# Designing a nanobody against a bacterial ABM domain-containing protein

The starting design was a 124-residue nanobody, and its target was a bacterial ABM domain-containing protein.

Target sequence: MGTITIFARMSVEPENVPQVKPLAEEGCRAVRDQPGTLTYDWHYSDEHGTLVVLETYADSAAHIAHMQAEGHGEMMGSLMALIGSIEFYVLGEPTADHAAMLSAVPGAQFYSELANK

Starting nanobody: QVQLQESGGGLVQAGGSLRLSCAASGRTFSTYFMGWFRQAPGKEREFVAAISRKGGKTDDADSVKGRFAISRDNAKNTVYLQMNSLKPEDTAVYYCAAGRDFWLMLSPDFYDYWGQGTQVTVSS

All structures and binding effects described here were computed, and none was measured experimentally. Numbering runs sequentially along each chain, without an antibody numbering scheme.

The nanobody sat on the target mainly through CDR3. Its W103 lay among target M67, H72, M76, M80 and V105, with its F102 also against M80. Binder residues 104 to 107 and F110 gathered around target A104, near the end of a helix. From CDR2, K57 reached target A81, I83 and G84. Each round mutated the working design, the best one found up to that point.

## Round 1: L106→V

Binder L106, in CDR3, lay against target A104, V105 and P106 and shared a backbone hydrogen bond with A104. Computationally, the binder carrying L106→V bound very unfavorably compared with the working design. It had no reliable docked structure. Valine is shorter than leucine and may have covered this nonpolar patch less well.

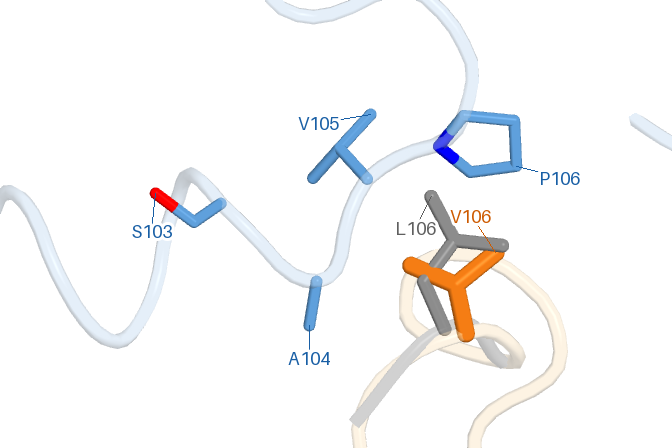
L106→V overlaid on the earlier pose near target A104, V105 and P106, with the old side chain gray, the new one orange and target residues blue. Throughout, dashed lines are the polar contacts of just the one model drawn; the description keeps to bonds found in a majority of the models.

## Round 2: K57→E, F102→L, W103→H

Binder K57 touched target A81 and hydrogen-bonded to the backbone of I83 and G84, while binder F102 and W103 covered the methionine-rich patch around target M80. The triple variant was expected to show much weaker binding than the working design. Its placement was uncertain. Glutamate cannot donate hydrogen bonds as lysine does, and both CDR3 side chains shrank, so any of the three could have contributed.

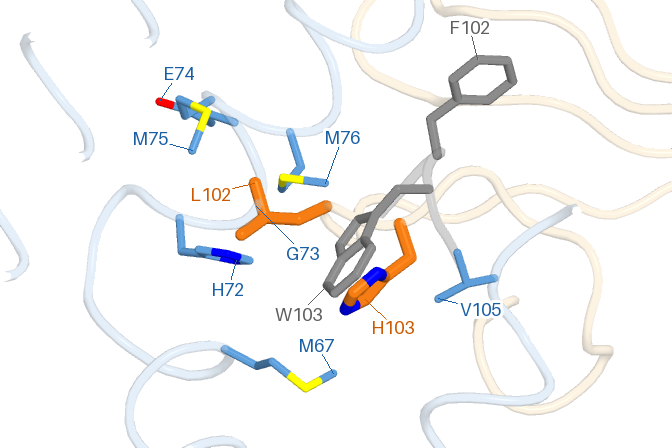
W103→H and F102→L overlaid on the earlier pose near target M67, H72, M76 and V105.

## Round 3: L104→W

Binder L104 rested on target A104. The L104→W variant was predicted to be a far weaker binder than the working design. No dependable complex emerged. Tryptophan's rigid double ring was perhaps too bulky for this part of the interface.

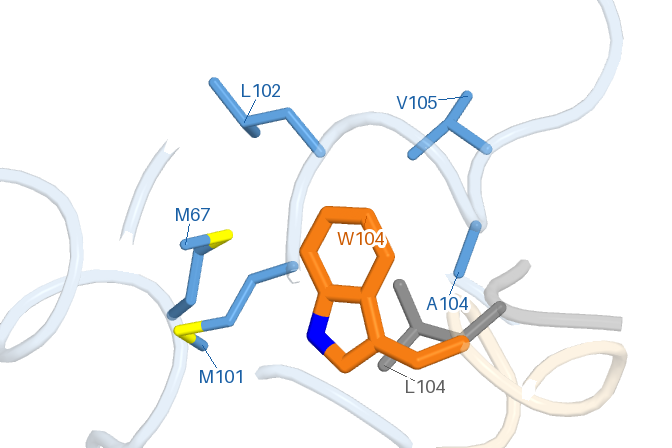
L104→W with target M67, M101, A104 and V105.

## Round 4: K57→M, W103→F, L104→I

Binder K57 bonded to the target backbone, W103 lay in the methionine-rich patch, and L104 touched target A104. In the calculations, the binder carrying these mutations bound much less favorably than the working design. It could not be placed with confidence. All three replacements were hydrophobic, but lost hydrogen bonds, a smaller ring or altered branching could each have spoiled the fit.

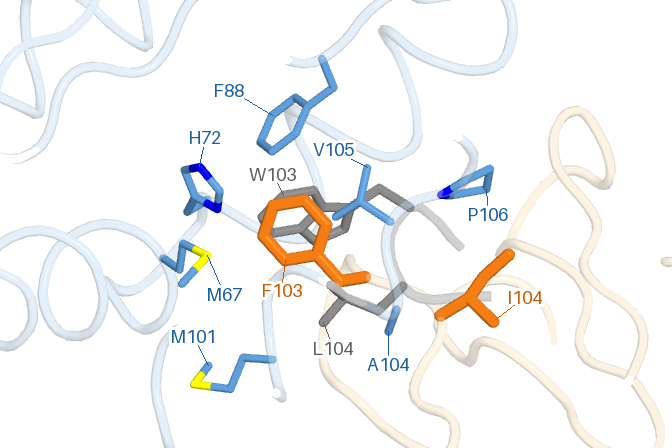
W103→F and L104→I with target M67, H72, F88 and A104.

## Round 5: F110→Y

Binder F110, late in CDR3, leaned on target M101 and A104. The F110→Y variant was expected to show stronger binding, and it became the working design. Y110 kept the contact with A104 but lost M101, so the contacts did not explain the gain. A hydroxyl might suit a partly exposed ring position.

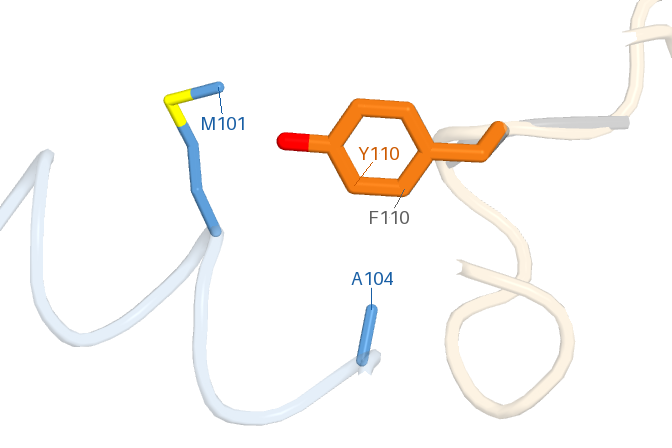
F110→Y with target M101 and A104.

## Round 6: L104→F, L106→N, Y110→V

Binder L104, L106 and Y110 all touched target A104, and L106 also reached V105 and P106. This variant was modelled as a much weaker binder than the working design. Its binding position was unresolved. The surface around A104 met added bulk, a polar amide and the loss of a ring all at once, and their effects could not be separated.

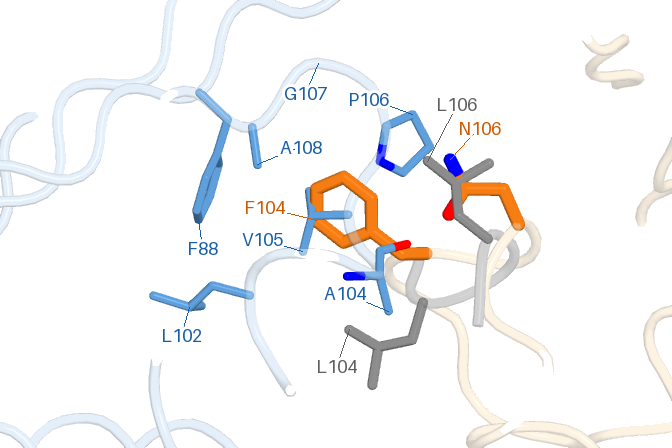
L106→N and L104→F overlaid on the earlier pose near target A104, V105 and P106.

## Round 7: L106→I

Binder L106 still held its backbone bond to target A104 and covered A104, V105 and P106. Computationally, the binder carrying L106→I bound very unfavorably compared with the working design. No trustworthy pose was found. Isoleucine matches leucine in size but branches nearer the backbone, so shape presumably mattered in this version of the interface.

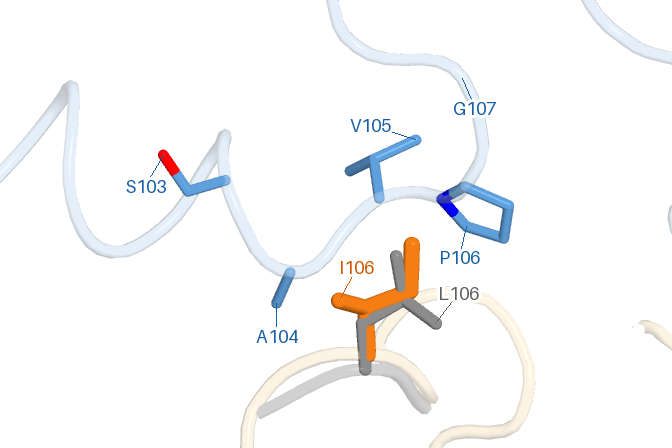
L106→I with target S103, A104, V105 and P106.

## Round 8: K57→I, D59→W, W103→L

Binder K57 bonded to the backbone of target I83 and G84, D59 in CDR2 only grazed target P106, and W103 filled the methionine-rich patch. The variant was expected to show weaker binding than the working design.

Binder I57 touched target M80 and A81 without the hydrogen bonds, and W59 lay on M80 and P106. Binder L103 retained only target M76 and V105. Elsewhere, binder R53 gained a salt bridge with target E74, and binder L104 reached target M67 and M101. These additions apparently could not offset the losses at positions 57 and 103.

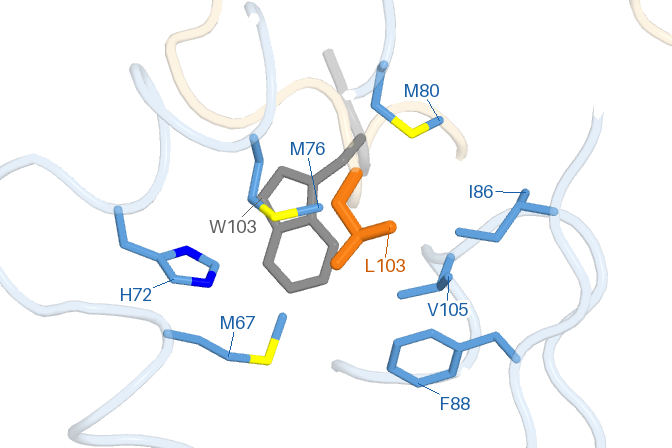
W103→L with target M67, H72, M76, M80 and V105.

## Round 9: Y110→G

The ring of binder Y110 rested on target A104. The Y110→G variant was predicted to be a far weaker binder than the working design. It lacked a credible docked arrangement. Glycine removes the side chain and frees the backbone, which probably cost packing and may have loosened CDR3.

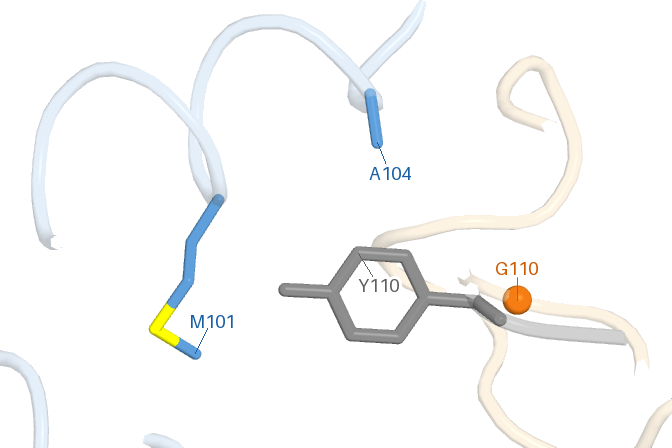
Y110→G overlaid on the earlier pose near target M101 and A104.

## Round 10: K57→R, D59→Y, L106→I

Binder K57 touched target A81 and bonded to I83 and G84, D59 skimmed target P106, and L106 covered target A104 to P106. Computationally, the binder carrying these mutations bound favorably compared with the working design, and all three were carried forward.

Binder R57 kept the hydrogen bonds and added packing on target G84. Binder Y59 lay on target M80 and P106 and hydrogen-bonded to the M80 backbone. Binder I106 kept its backbone bond but lost target V105, while binder F102 gained target A81. Because L106→I alone had fared badly, the gain probably came from CDR2, although arginine and tyrosine were not tested separately.

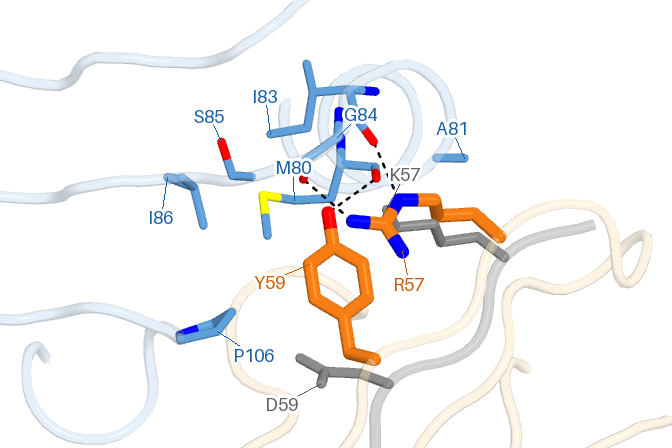
K57→R and D59→Y with target M80, A81, I83, G84 and P106.

## Round 11: I106→T

Binder I106 touched target A104 and P106 and shared a backbone hydrogen bond with A104. The I106→T variant was expected to show stronger binding, and it became the working design.

T106 preserved those contacts and added hydrogen bonds to the backbone of target S103 and A104. Carbonyls at the end of a helix often lack partners, and threonine's hydroxyl plausibly supplied one. Valine has nearly the same shape without the hydroxyl and had fared badly, though with the original CDR2.

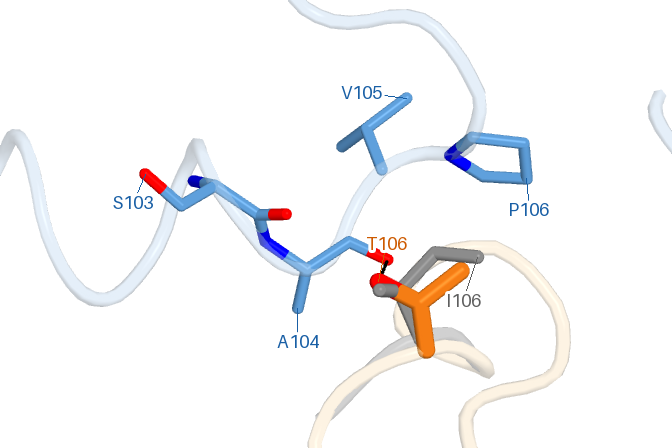
I106→T with target S103, A104, V105 and P106.

## Round 12: D101→W

Binder D101, in CDR3, made only glancing contact with target G73. The D101→W variant was modelled as a much weaker binder than the working design. No convincing complex was obtained. So faint a contact did not explain the loss; tryptophan may have crowded the target helix, or aspartate may have helped shape CDR3.

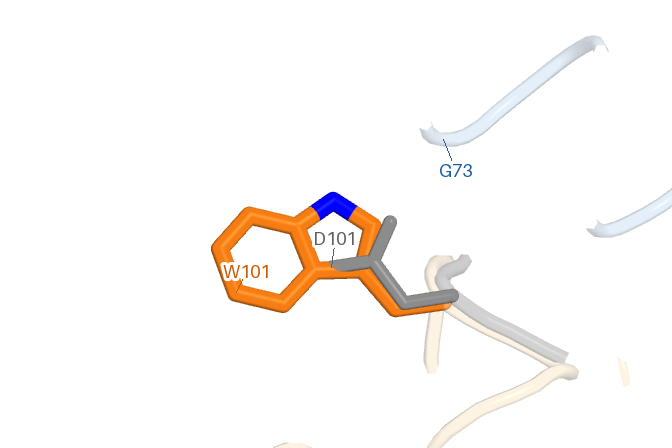
D101→W with target G73.

## Round 13: R57→A, F102→I, T106→Y

Binder R57 and T106 hydrogen-bonded to separate stretches of target backbone, and binder F102 covered target M80 and A81. In the calculations, the binder carrying these mutations bound far less favorably than the working design. Its pose was uncertain. Alanine lacks arginine's donors, isoleucine lacks the flat ring, and tyrosine holds its hydroxyl much farther out than threonine, so several explanations were possible.

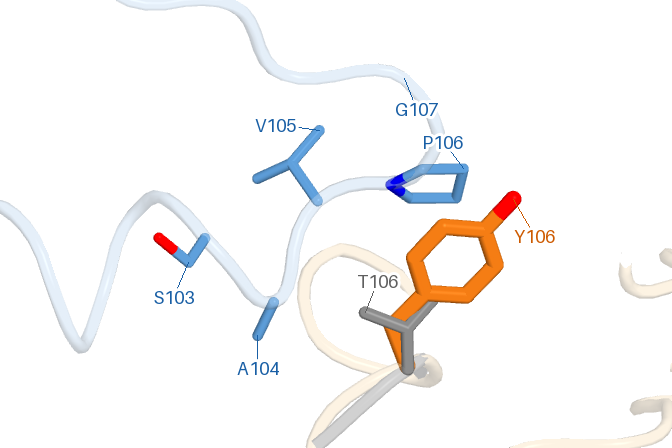
T106→Y overlaid on the earlier pose near target S103, A104, V105 and P106.

## Round 14: R57→N

Binder R57 lay along target A81 and G84 and bonded to the backbone of I83 and G84. The R57→N variant was expected to show much weaker binding than the working design. It could not be docked reliably. Asparagine can donate hydrogen bonds, but it is short and neutral, so this site likely needed the reach or charge of lysine and arginine.

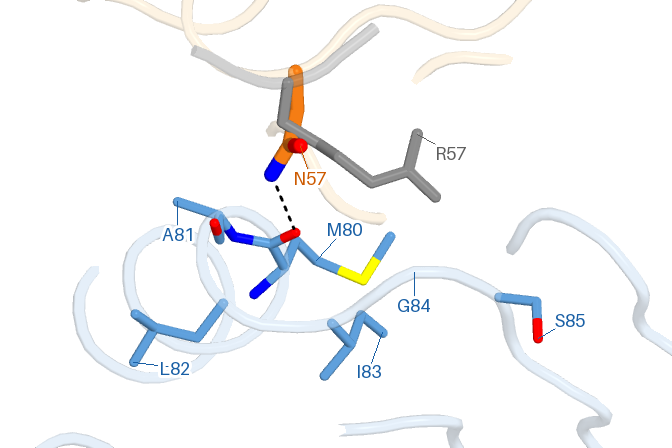
R57→N with target A81, I83 and G84.

## Round 15: Y110→F

Binder Y110 touched target A104. The Y110→F variant was predicted to be a weaker binder than the working design. F110 kept A104 and regained target M101, mirroring round 5. Tyrosine was thus preferred in two backgrounds, for a reason the contacts did not reveal.

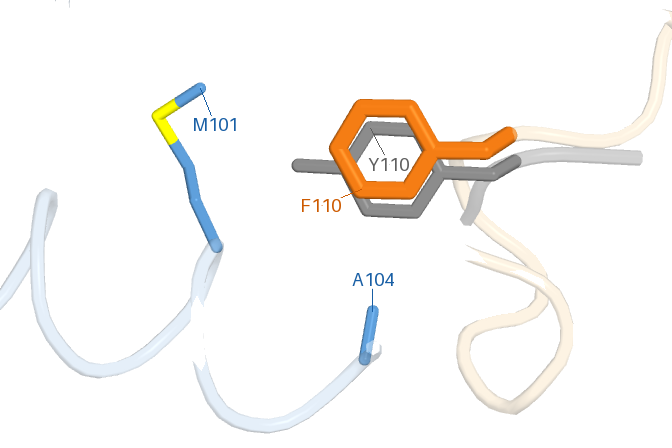
Y110→F with target M101 and A104.

## Round 16: R57→N, R100→K, M105→A

Binder R57 bonded to target I83 and G84, while binder R100 had no lasting target contact. Binder M105 touched target P106 and shared a backbone hydrogen bond with A104. Computationally, the binder carrying these mutations bound very unfavorably compared with the working design. No dependable placement emerged. R57→N alone had caused a large predicted loss, so little could be learned about the other two.

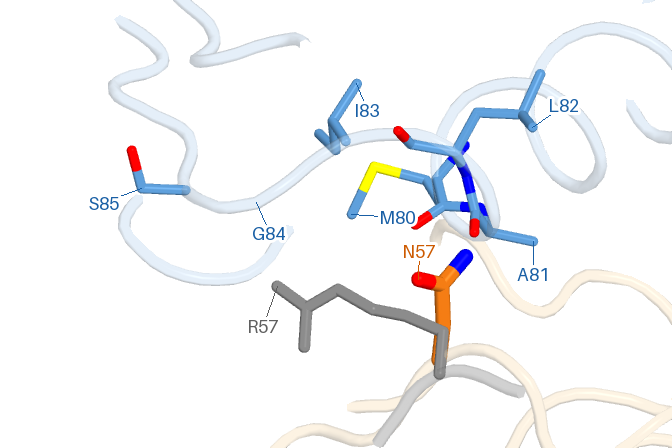
R57→N overlaid on the earlier pose near target A81, I83 and G84.

## Round 17: R57→N, M105→A, Y110→F

Binder R57 engaged target A81, I83 and G84, binder M105 met target A104 and P106, and binder Y110 rested on A104. The variant was expected to show far weaker binding than the working design. Its position on the target was unresolved. Two of these mutations had already been unfavorable alone, leaving the effect of M105→A unknown.

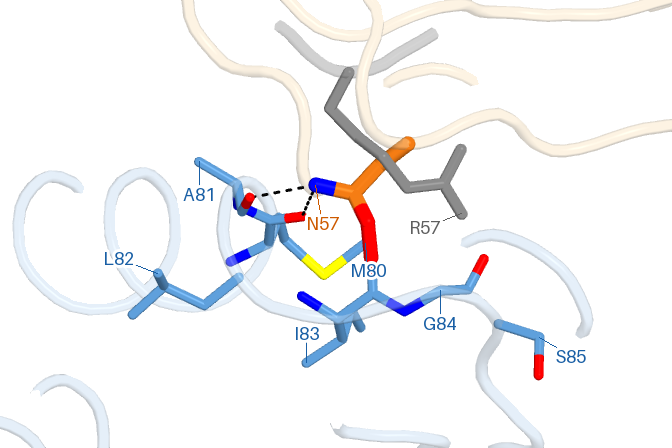
R57→N with target M80, A81, I83 and G84.

## Round 18: F102→A

Binder F102 spread over target M80 and A81. The F102→A variant was modelled as a much weaker binder than the working design. It yielded no reliable complex. A methyl group probably left bare the nonpolar helix face that the ring had covered.

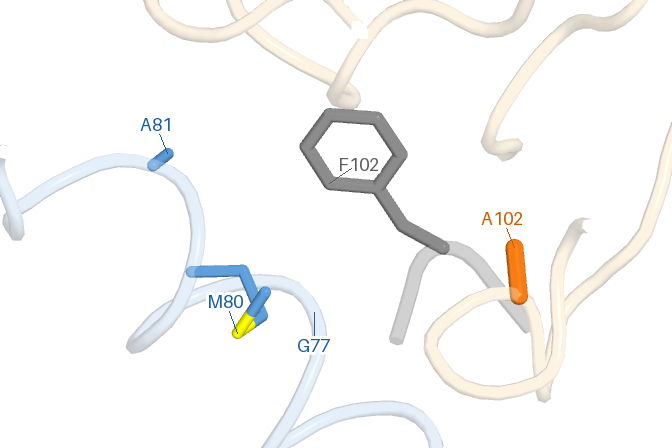
F102→A with target G77, M80 and A81.

## What the target wants from a binder

The best design came from round 11 and carried K57→R, D59→Y, L106→T and F110→Y. It was predicted to bind far better than the start, with a confidently modelled interface.

Final nanobody: QVQLQESGGGLVQAGGSLRLSCAASGRTFSTYFMGWFRQAPGKEREFVAAISRKGGRTYDADSVKGRFAISRDNAKNTVYLQMNSLKPEDTAVYYCAAGRDFWLMTSPDYYDYWGQGTQVTVSS

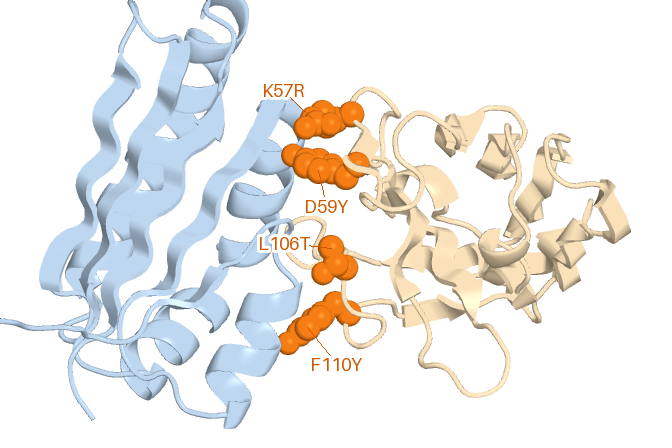
The whole final complex, with the target pale blue, the binder pale orange and side chains that differ from the start as orange spheres.

The predictions favored aromatic cover for the target's methionine-rich patch: binder F102 on target M80 and A81, and binder W103 among target M67, H72, M76, M80 and V105. Every variant that shrank either residue fared worse, although only position 102 was tested alone.

They also favored hydrogen bond donors able to reach the target's backbone. This meant a long, positive side chain at binder position 57 for target I83 and G84, and a small hydroxyl-bearing one, threonine, at 106 for target S103 and A104. Binder Y59 offered both a ring and a hydrogen bond to target M80, though its contribution was never isolated.

Around target A104, the predictions favored keeping the backbone bonds from binder positions 105 and 106, leucine at 104, and tyrosine over phenylalanine at 110. They argued against tryptophan at binder positions 101 or 104, asparagine at 57, and stripping the ring from 102 or 110. Valine and isoleucine at 106 were both unfavorable as lone mutations, so even a conservative hydrophobic swap could carry a large predicted cost.